Engineer: The target is a ferrichrome ABC transporter substrate-binding protein from unclassified Agarivorans, possibly just one domain.

Target sequence: MSNAPIPNLSIYSTKRLYVEAADAAYIATNKPLLMLRAVELLTPAVTSELPPYFQNVTDLGKAEQWLTQVSQGSRLFVVTKMSDQQVIGFMFVYPDDQNRAHLGYLLGENYWRQGFALELLKGFITWAEQEREFTTVIAGVSQDNTPSQKLLNKLGFSTQGGADNTAQFYHYRLKNSENRE

Starting binder: MEEPLEKAARLLRELMERNGEDTSIVESEEFQDNGIKAKQIAERIGRENSSDREEVDEILDLLIYTTLGFRIFRD

Modelled complex:
């Protein structure tokens, strides 16, 4: 009987989104799609405050370079909208040597102001607590990025301060199921 | 005004000098792009020298922030 469930690369789903881990096999299989969507999603509005390698991803050669670099530097996750199966963004997770998960994400500008970021990140926190790999989620935000600061506060992150003109680091302590006795 | 990458570079250089390390990585193109080698060096120093752990964590946070780019969202 061959109707057994096909293995699912999704790490979690929300009301409107599903999120897939982009390991080496996923990337090899989906590379043309990911490169094309990178060109479409990494517009100047999305990338203006991101590191240089996110900038000017305007052709497939540059998209391939970007995909290689981001997948070397972090665990890459692909965010897909269920209703039309479009990739709408990417999430990046870097586990540090203290088992803290450094989190970043982007959404294409056409997907802003629709509640997707809050939905995505709430799902990530729930998933991370179930995984029990990490103790903490860390999100760095530039000092002048008030919308992201408000989002992180709404999600229950807290900052440790840092009042200079560098990034502020928000922390979310993950609940460990082994500690819930 | 010091940008996060400039601060990471300054702190890492100081840490490496105190630990007798060659600081040329801080000037490299790789450091400016994604800092993988720089991150690995900082992690090693933090494992080897517990008195440096807090400064290593600050350096790592800055390096990861600059390479991962978690900044922008619109809700």
């Amino acid at each position: 009987m061959s109707n057994a469930p096909i293995p699912n690369l999704s790490i979690y789903s929300t009301k409107r989104l599903y999120v897939e881990a982009a390991d080496a096999a996923y990337i090899a299989t989906n590379k043309p799609l990911l490169m094309l969507r990178a060109v479409e999603l990494l517009t100047p509005a999305v990338t203006s405050e991101l590191p240089p390698y996110f900038q000017n991803v305007t052709d497939l050669g540059k998209a391939e370079q970007w995909l290689t670099q981001v997948s070397q530097g972090s665990r890459l996750f692909v965010v897909t909208k269920m209703s039309d199966q479009q990739v709408i963004g990417f999430m990046f997770v870097y586990p540090d040597d203290q088992n803290r998960a450094h989190l970043g994400y982007l959404l294409g500008e056409n997907y802003w102001r629709q509640g997707f970021a809050l939905e995505l990140l709430k799902g990530f926190i729930t998933w991370a607590e179930q995984e029990r790999e990490f103790t903490t989620v860390i999100a760095g935000v530039s000092q002048d990025n008030t919308p992201s600061q408000k989002l992180l506060n709404k999600l229950g992150f807290s900052t440790q301060g840092g009042a200079d003109n560098t990034a502020q680091f928000y922390h979310y302590r993950l609940k460990n199921s082994e500690n819930r006795e | 005004m010091e940008e996060p990458l400039e601060k990471a570079a300054r702190l890492l250089r100081e840490l490496m000098e105190r630990n007798g390390e060659d600081t040329s990585i801080v000037e490299s193109e790789e450091f400016q792009d994604n800092g993988i080698k720089a991150k690995q060096i900082a992690e090693r120093i933090g494992r080897e020298n517990s008195s440096d752990r807090e400064e290593v964590d600050e350096i790592l946070d800055l390096l990861i922030y600059t390479t991962l780019g978690f900044r922008i969202f619109r809700d």

Analyst: All structures and binding outcomes here are computed, not measured.

Engineer: The first step makes Lys39Trp and Ile72Lys in the binder. Lys39 hydrogen-bonds to target Tyr94, while Ile72 grazes target Tyr105, Asn145 and Ser148. What happens?

Analyst: A large predicted loss, with no reliable placement of the binder. Either the added bulk or the new charge could be responsible. The starting design remains our template.

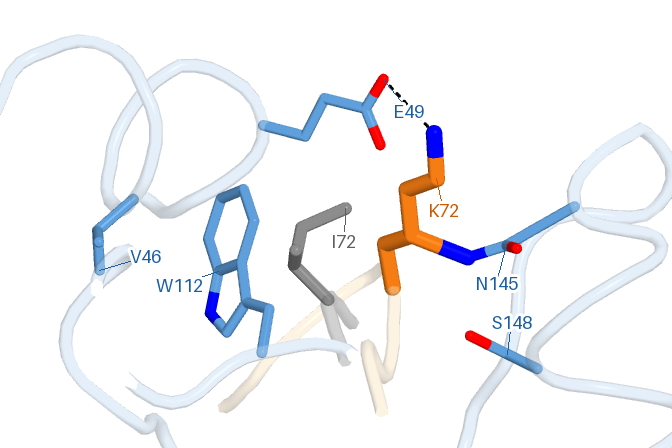
Ile72Lys near target Asn145 and Ser148, with the old side chain gray, the new one orange and target residues blue. In every panel, a dashed line is a polar contact in that particular model; only those that persist from model to model count as bonds in the text.

Engineer: What about Phe70Ile and Asp75Asn? Phe70 skims target Leu103, Gly104 and Gly140; Asp75 makes a backbone hydrogen bond with target Arg113.

Analyst: The pair is predicted to stabilize the complex and becomes the template. Ile70 packs against target Phe92, Tyr94, His102 and Leu103, suggesting that a branched side chain fits better than a ring. Asn75 keeps its bond and adds target Leu151, so either mutation may contribute.

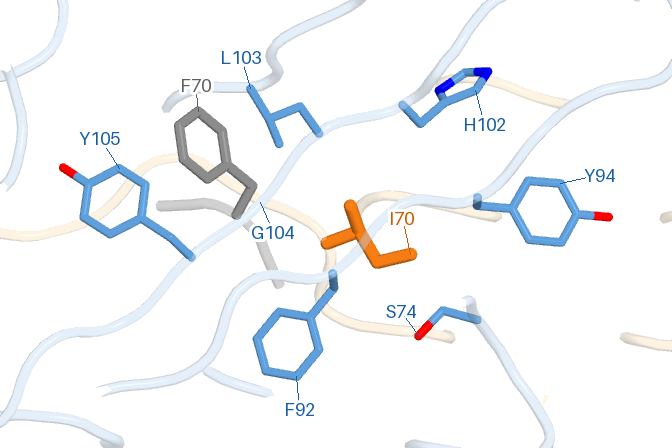
Phe70Ile beside target Phe92, Tyr94, His102 and Leu103.

Engineer: Next come Leu68Met and Arg74Leu. Leu68 contacts target Tyr53, Gly73 and Tyr94; Arg74 rests on target Trp112.

Analyst: The score is essentially level, so the template stays. Met68 reproduces leucine's contacts, and Leu74 moves to target Pro147 and Ser148, perhaps an even trade.

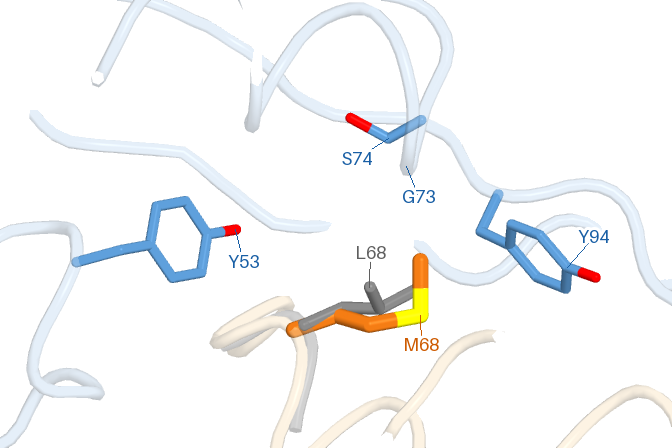
Leu68Met near target Tyr53, Gly73 and Tyr94.

Engineer: And Lys39Phe, Ile64Trp, Tyr65Gln and Phe73Ile? Lys39 now brushes target Tyr94, and Ile64 packs against target Tyr94 and His102. Tyr65 lies on target Gly140, Val141, Ala167 and Phe169 and hydrogen-bonds to Ser142's backbone. Phe73's backbone bonds to target Tyr105 and Ser148.

Analyst: This variant is far less likely to bind, by the model, and is dropped. No dependable pose emerges, so the contacts cannot identify a cause.

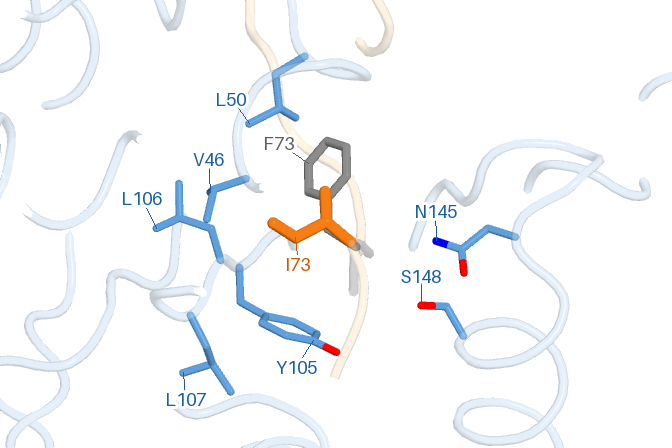
Phe73Ile near target Val46, Tyr105 and Ser148.

Engineer: Suppose Ile64Trp comes with Asp61Ser instead. Ile64 has those same partners; Asp61 forms a salt bridge with target Arg100 and touches His102 and Phe169.

Analyst: The result is far inferior by the score, and we keep the template. Ser61 retains only target Phe169, while Trp64 finds no new partners. The missing salt bridge or crowding by tryptophan could explain it.

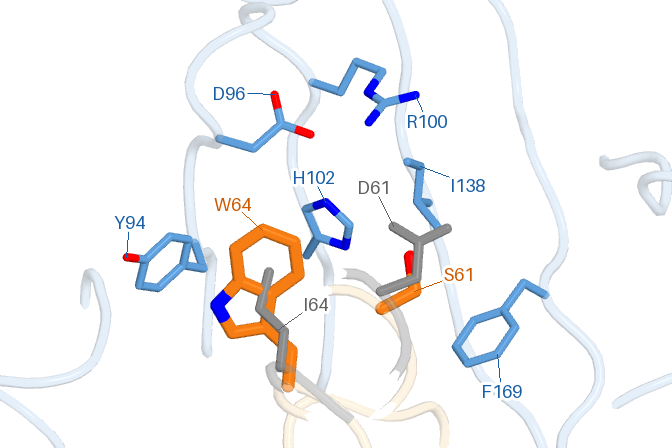
Asp61Ser and Ile64Trp near target Tyr94, Arg100, His102 and Phe169.

Engineer: How about Arg71Tyr and Asn75Met? Arg71 touches target Leu50 and bonds to the backbones of Glu49 and Tyr105. Asn75 contacts target Arg113 and Leu151.

Analyst: They are predicted to destabilize the complex greatly, so neither stays. Tyr71 still reaches target Glu49 and Leu50, and Met75 shifts to Trp112. The backbone bonds to target Tyr105 and Arg113 vanish, probably loosening the binder's tail.

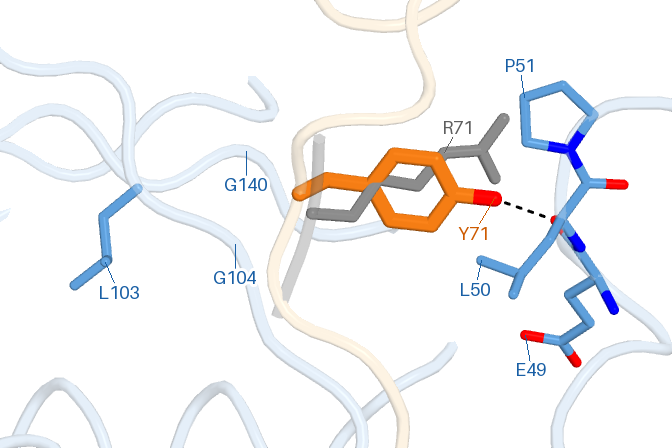
Arg71Tyr beside target Glu49, Leu50 and Gly140.

Engineer: Now Glu3Thr, Glu43Arg, Ile70Val and Asn75Asp. Glu3 grazes target Thr166, and Glu43 sits against the like-charged target Asp97. Ile70 occupies the patch around target Leu103, and Asn75 bonds to target Arg113.

Analyst: A large predicted loss leaves the template unchanged. Arg43 pairs with target Asp97, but binder Arg53 loses its own bridge there. Thr3 has no steady contact, and Val70 and Asp75 hardly reach the target. Weaker anchoring of the tail may outweigh the new charge pair.

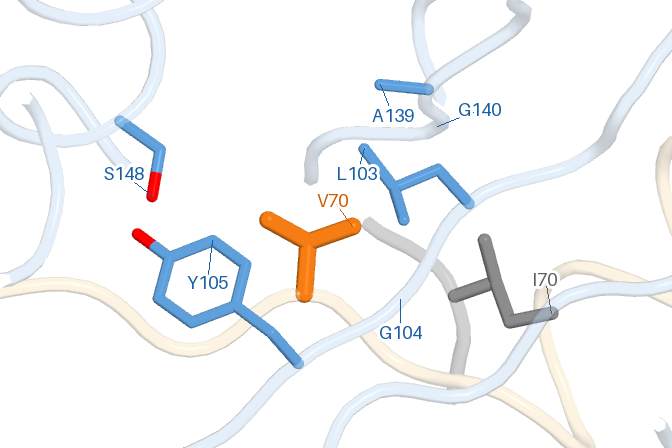
Ile70Val near target Leu103, Gly104 and Gly140, with the old binder laid onto the new pose.

Engineer: What of Asp33Glu, Asp52Glu, Ile64Ala and Phe73Tyr? Neither aspartate contacts the target steadily. Ile64 touches target Tyr94 and His102; Phe73 bonds through its backbone to target Tyr105 and Ser148.

Analyst: This design is superior by the score, and all four carry forward. Both glutamates stay clear of the target, and Ala64 keeps His102. Tyr73 packs against target Val46 and Glu49 and hydrogen-bonds to Ser48. That extra contact, or relief of crowding at binder position 64, may help.

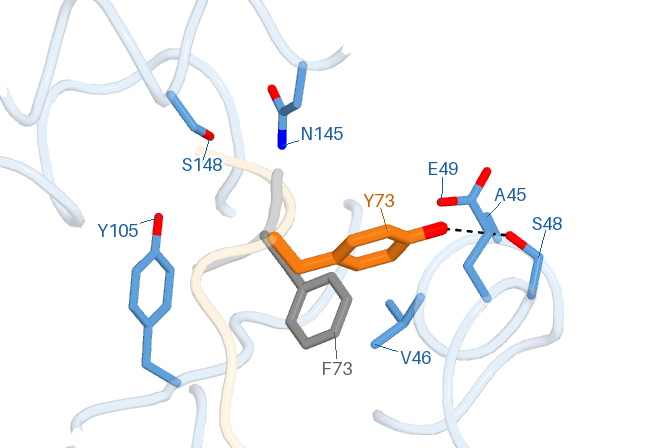
Phe73Tyr beside target Val46, Ser48 and Glu49.

Engineer: Then Lys39Ile and Asp61Glu? Lys39 leans on target Tyr94; Asp61 pairs with target Arg100 and touches Phe169.

Analyst: There is a predicted gain, giving a new template. Ile39 offers target Tyr94 a nonpolar partner. The longer Glu61 keeps aspartate's contacts, adds target His102 and Ile138, and hydrogen-bonds to His171. Neither mutation is isolated.

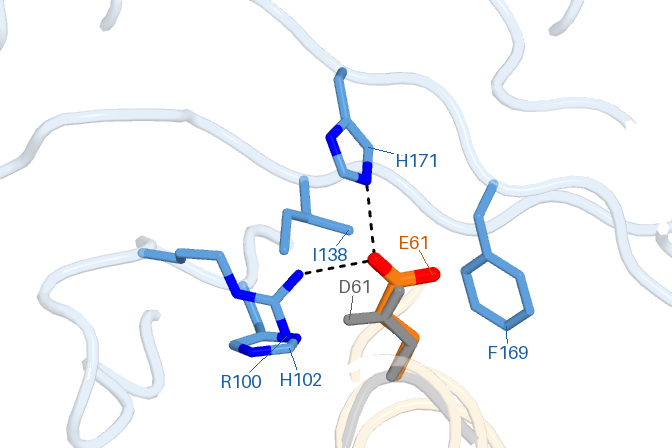
Asp61Glu among target Arg100, His102, Ile138, Phe169 and His171.

Engineer: Consider Ile36Pro with Glu61Asp. Ile36 rests on target Gly73, and Glu61 has the contacts you just described.

Analyst: The model finds it about as likely to bind, and the template stands. Pro36 only skims the target. Asp61 keeps just target Arg100 and Phe169, suggesting that its charge matters more than glutamate's reach.

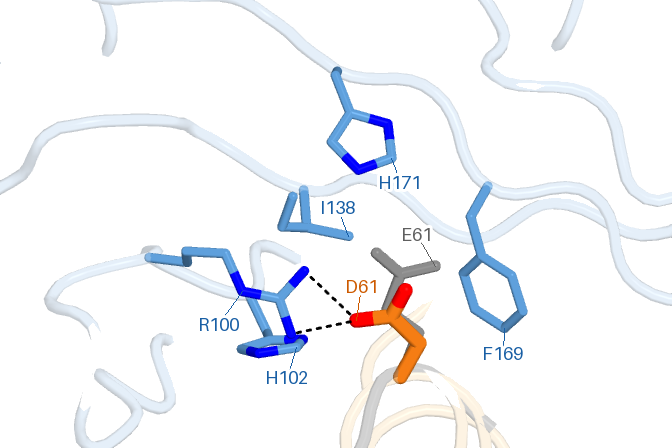
Glu61Asp near target Arg100, Phe169 and His171.

Engineer: What about Tyr65Leu and Thr66Met? Tyr65 covers target Gly140, Val141, Ala167 and Phe169 and bonds to Ser142. Thr66 brushes target Pro51.

Analyst: That brings a large predicted loss, and both are discarded. Met66 remains peripheral, while Leu65 keeps only target Gly140 and Phe169. Leucine probably cannot replace the broad ring and its hydroxyl.

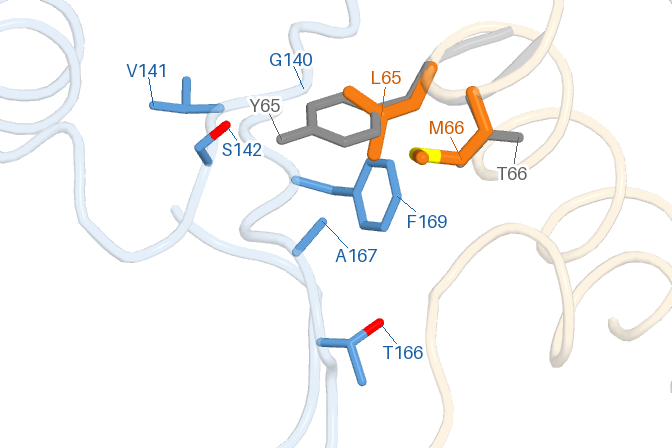
Tyr65Leu and Thr66Met, with target Gly140, Ser142 and Phe169.

Engineer: Take Ile36Glu, Ile39Lys, Glu43Arg and Tyr65Phe. The isoleucines touch target Gly73 and Tyr94 respectively, Glu43 bonds to target Tyr94 and Asp97's backbone, and Tyr65 sits as before.

Analyst: By the model, binding is much less likely, so the template holds. Phe65 preserves the packing but cannot bond to target Ser142. Glu36 loses contact, Lys39 keeps target Tyr94, and Arg43 again pairs with target Asp97 as binder Arg53 lets go. The missing hydroxyl is one plausible cause among several.

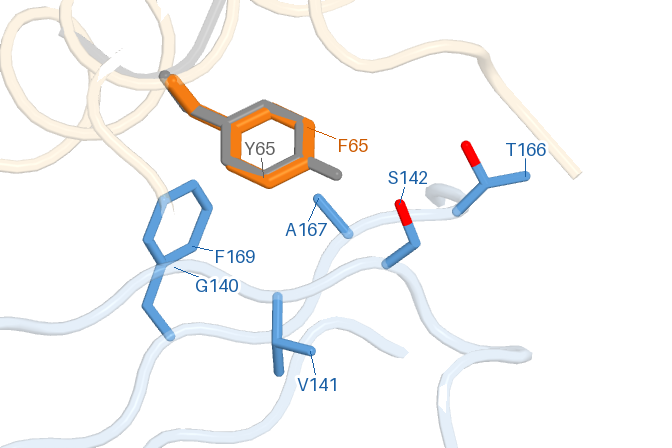
Tyr65Phe near target Val141, Ser142 and Phe169.

Engineer: And Gly69Phe with Ile72Thr? Gly69 lightly touches target Leu50, Pro51 and Phe54. Ile72 now packs against target Tyr105, Ala139 and Leu152, with a backbone bond to Gly140.

Analyst: These are predicted to destabilize the complex severely and are set aside. The binder's placement is uncertain. Phenylalanine may not fit the glycine's loop position, or threonine may be too small and polar.

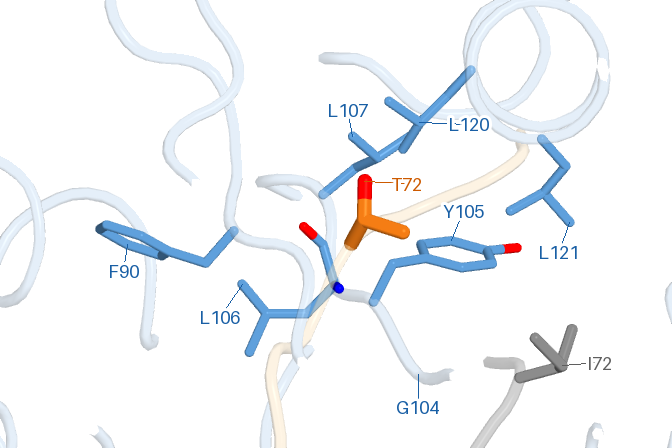
Ile72Thr near target Gly104, Tyr105 and Leu106, with the variant laid onto the earlier design's pose.

Engineer: How do Glu2Gln and Ile72Arg fare? Glu2 lies near the like-charged target Asp164, and Ile72 has the same nonpolar neighbors.

Analyst: They are far inferior by the score; the template stays. Gln2 makes no lasting contact. Arg72 keeps target Tyr105 and the Gly140 bond but trades Ala139 and Leu152 for Val141 and Ser148. Lysine, threonine and arginine here all accompany predicted losses, suggesting a hydrophobic site, though none appears alone.

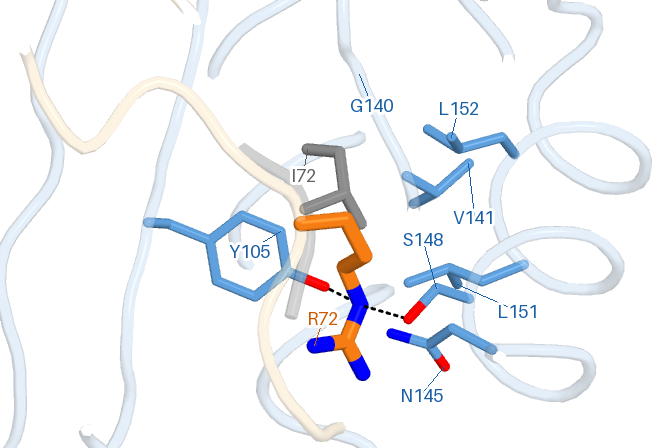
Ile72Arg among target Tyr105, Val141, Ser148 and Leu152.

Engineer: Now Ser50Pro, Glu61Asp, Tyr73Ala and Asn75Asp. Ser50 has no steady partner. Glu61 pairs with target Arg100, Tyr73 touches target Val46 and Glu49, and Asn75 contacts target Arg113 and Leu151.

Analyst: No appreciable change is predicted, so we retain the template. Pro50 stays clear, Asp61 keeps its bridge, and Asp75 bonds to target Arg113's backbone. Ala73 touches target Tyr105 and Leu106 and makes backbone bonds to Tyr105 and Ser148, which may compensate for the ring.

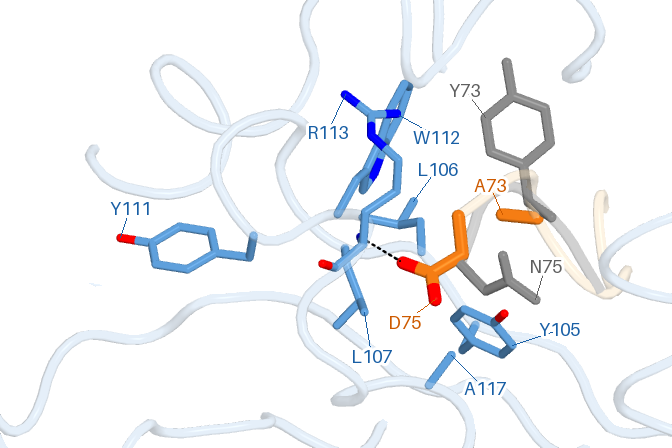
Tyr73Ala and Asn75Asp near target Tyr105, Leu106, Arg113 and Ala117.

Engineer: What about Arg53Glu and Asn75Tyr? Arg53 pairs with target Asp97 and touches Gln98; Asn75 contacts target Arg113 and Leu151.

Analyst: The predicted loss is large, and neither is kept. Glu53 loses both partners, plausibly repelled by target Asp97. Tyr75 keeps its backbone bond but loses target Leu151, so it may share responsibility.

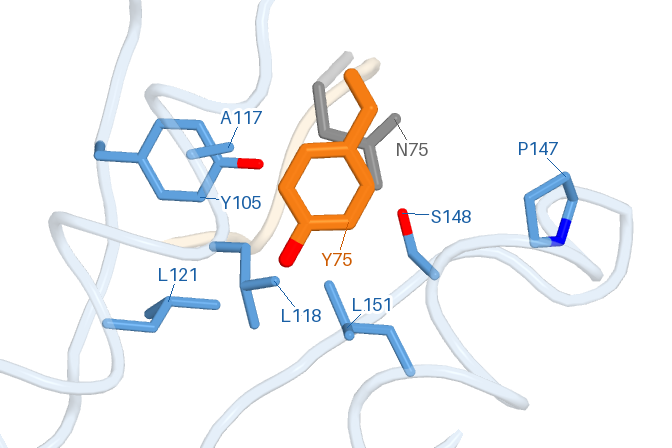
Asn75Tyr near target Ala117, Pro147 and Leu151.

Engineer: Which design is best overall?

Analyst: The template carrying Asp33Glu, Lys39Ile, Asp52Glu, Asp61Glu, Ile64Ala, Phe70Ile, Phe73Tyr and Asp75Asn. It is far superior to the start by the score, with a confidently predicted interface.

Final binder: MEEPLEKAARLLRELMERNGEDTSIVESEEFQENGIKAIQIAERIGRENSSEREEVDEILELLAYTTLGIRIYRN

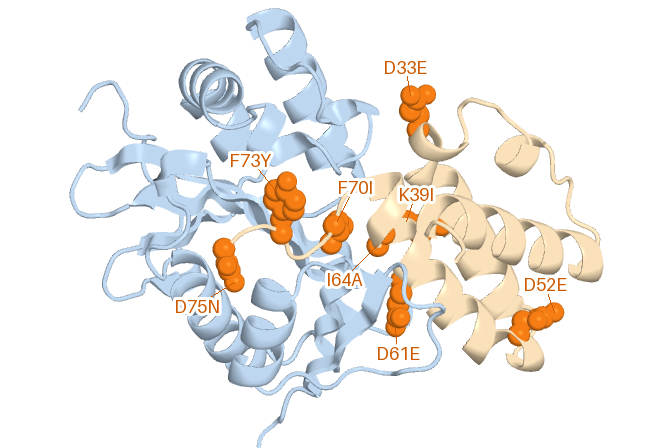
The final complex, with the target pale blue, the binder pale orange and side chains that differ from the start as orange spheres.

Engineer: What does this target want from a binder?

Analyst: Since mutations come in groups, individual preferences are inferred. On the binder's third helix, the predictions favor Arg53 opposite target Asp97, an acid at 61 for target Arg100, a small residue at 64, and Tyr65 for packing and its bond to target Ser142. In the tail, they favor Ile70 and Ile72 against nonpolar surfaces, with Arg71 and Asn75 making backbone bonds to target Tyr105 and Arg113. Binder positions 68, 73 and 74 appear more forgiving.

The predictions argue against tryptophan at 64, bulky residues at 69 or 75, polar or charged side chains at 72, and any change that costs the salt bridges at 53 and 61.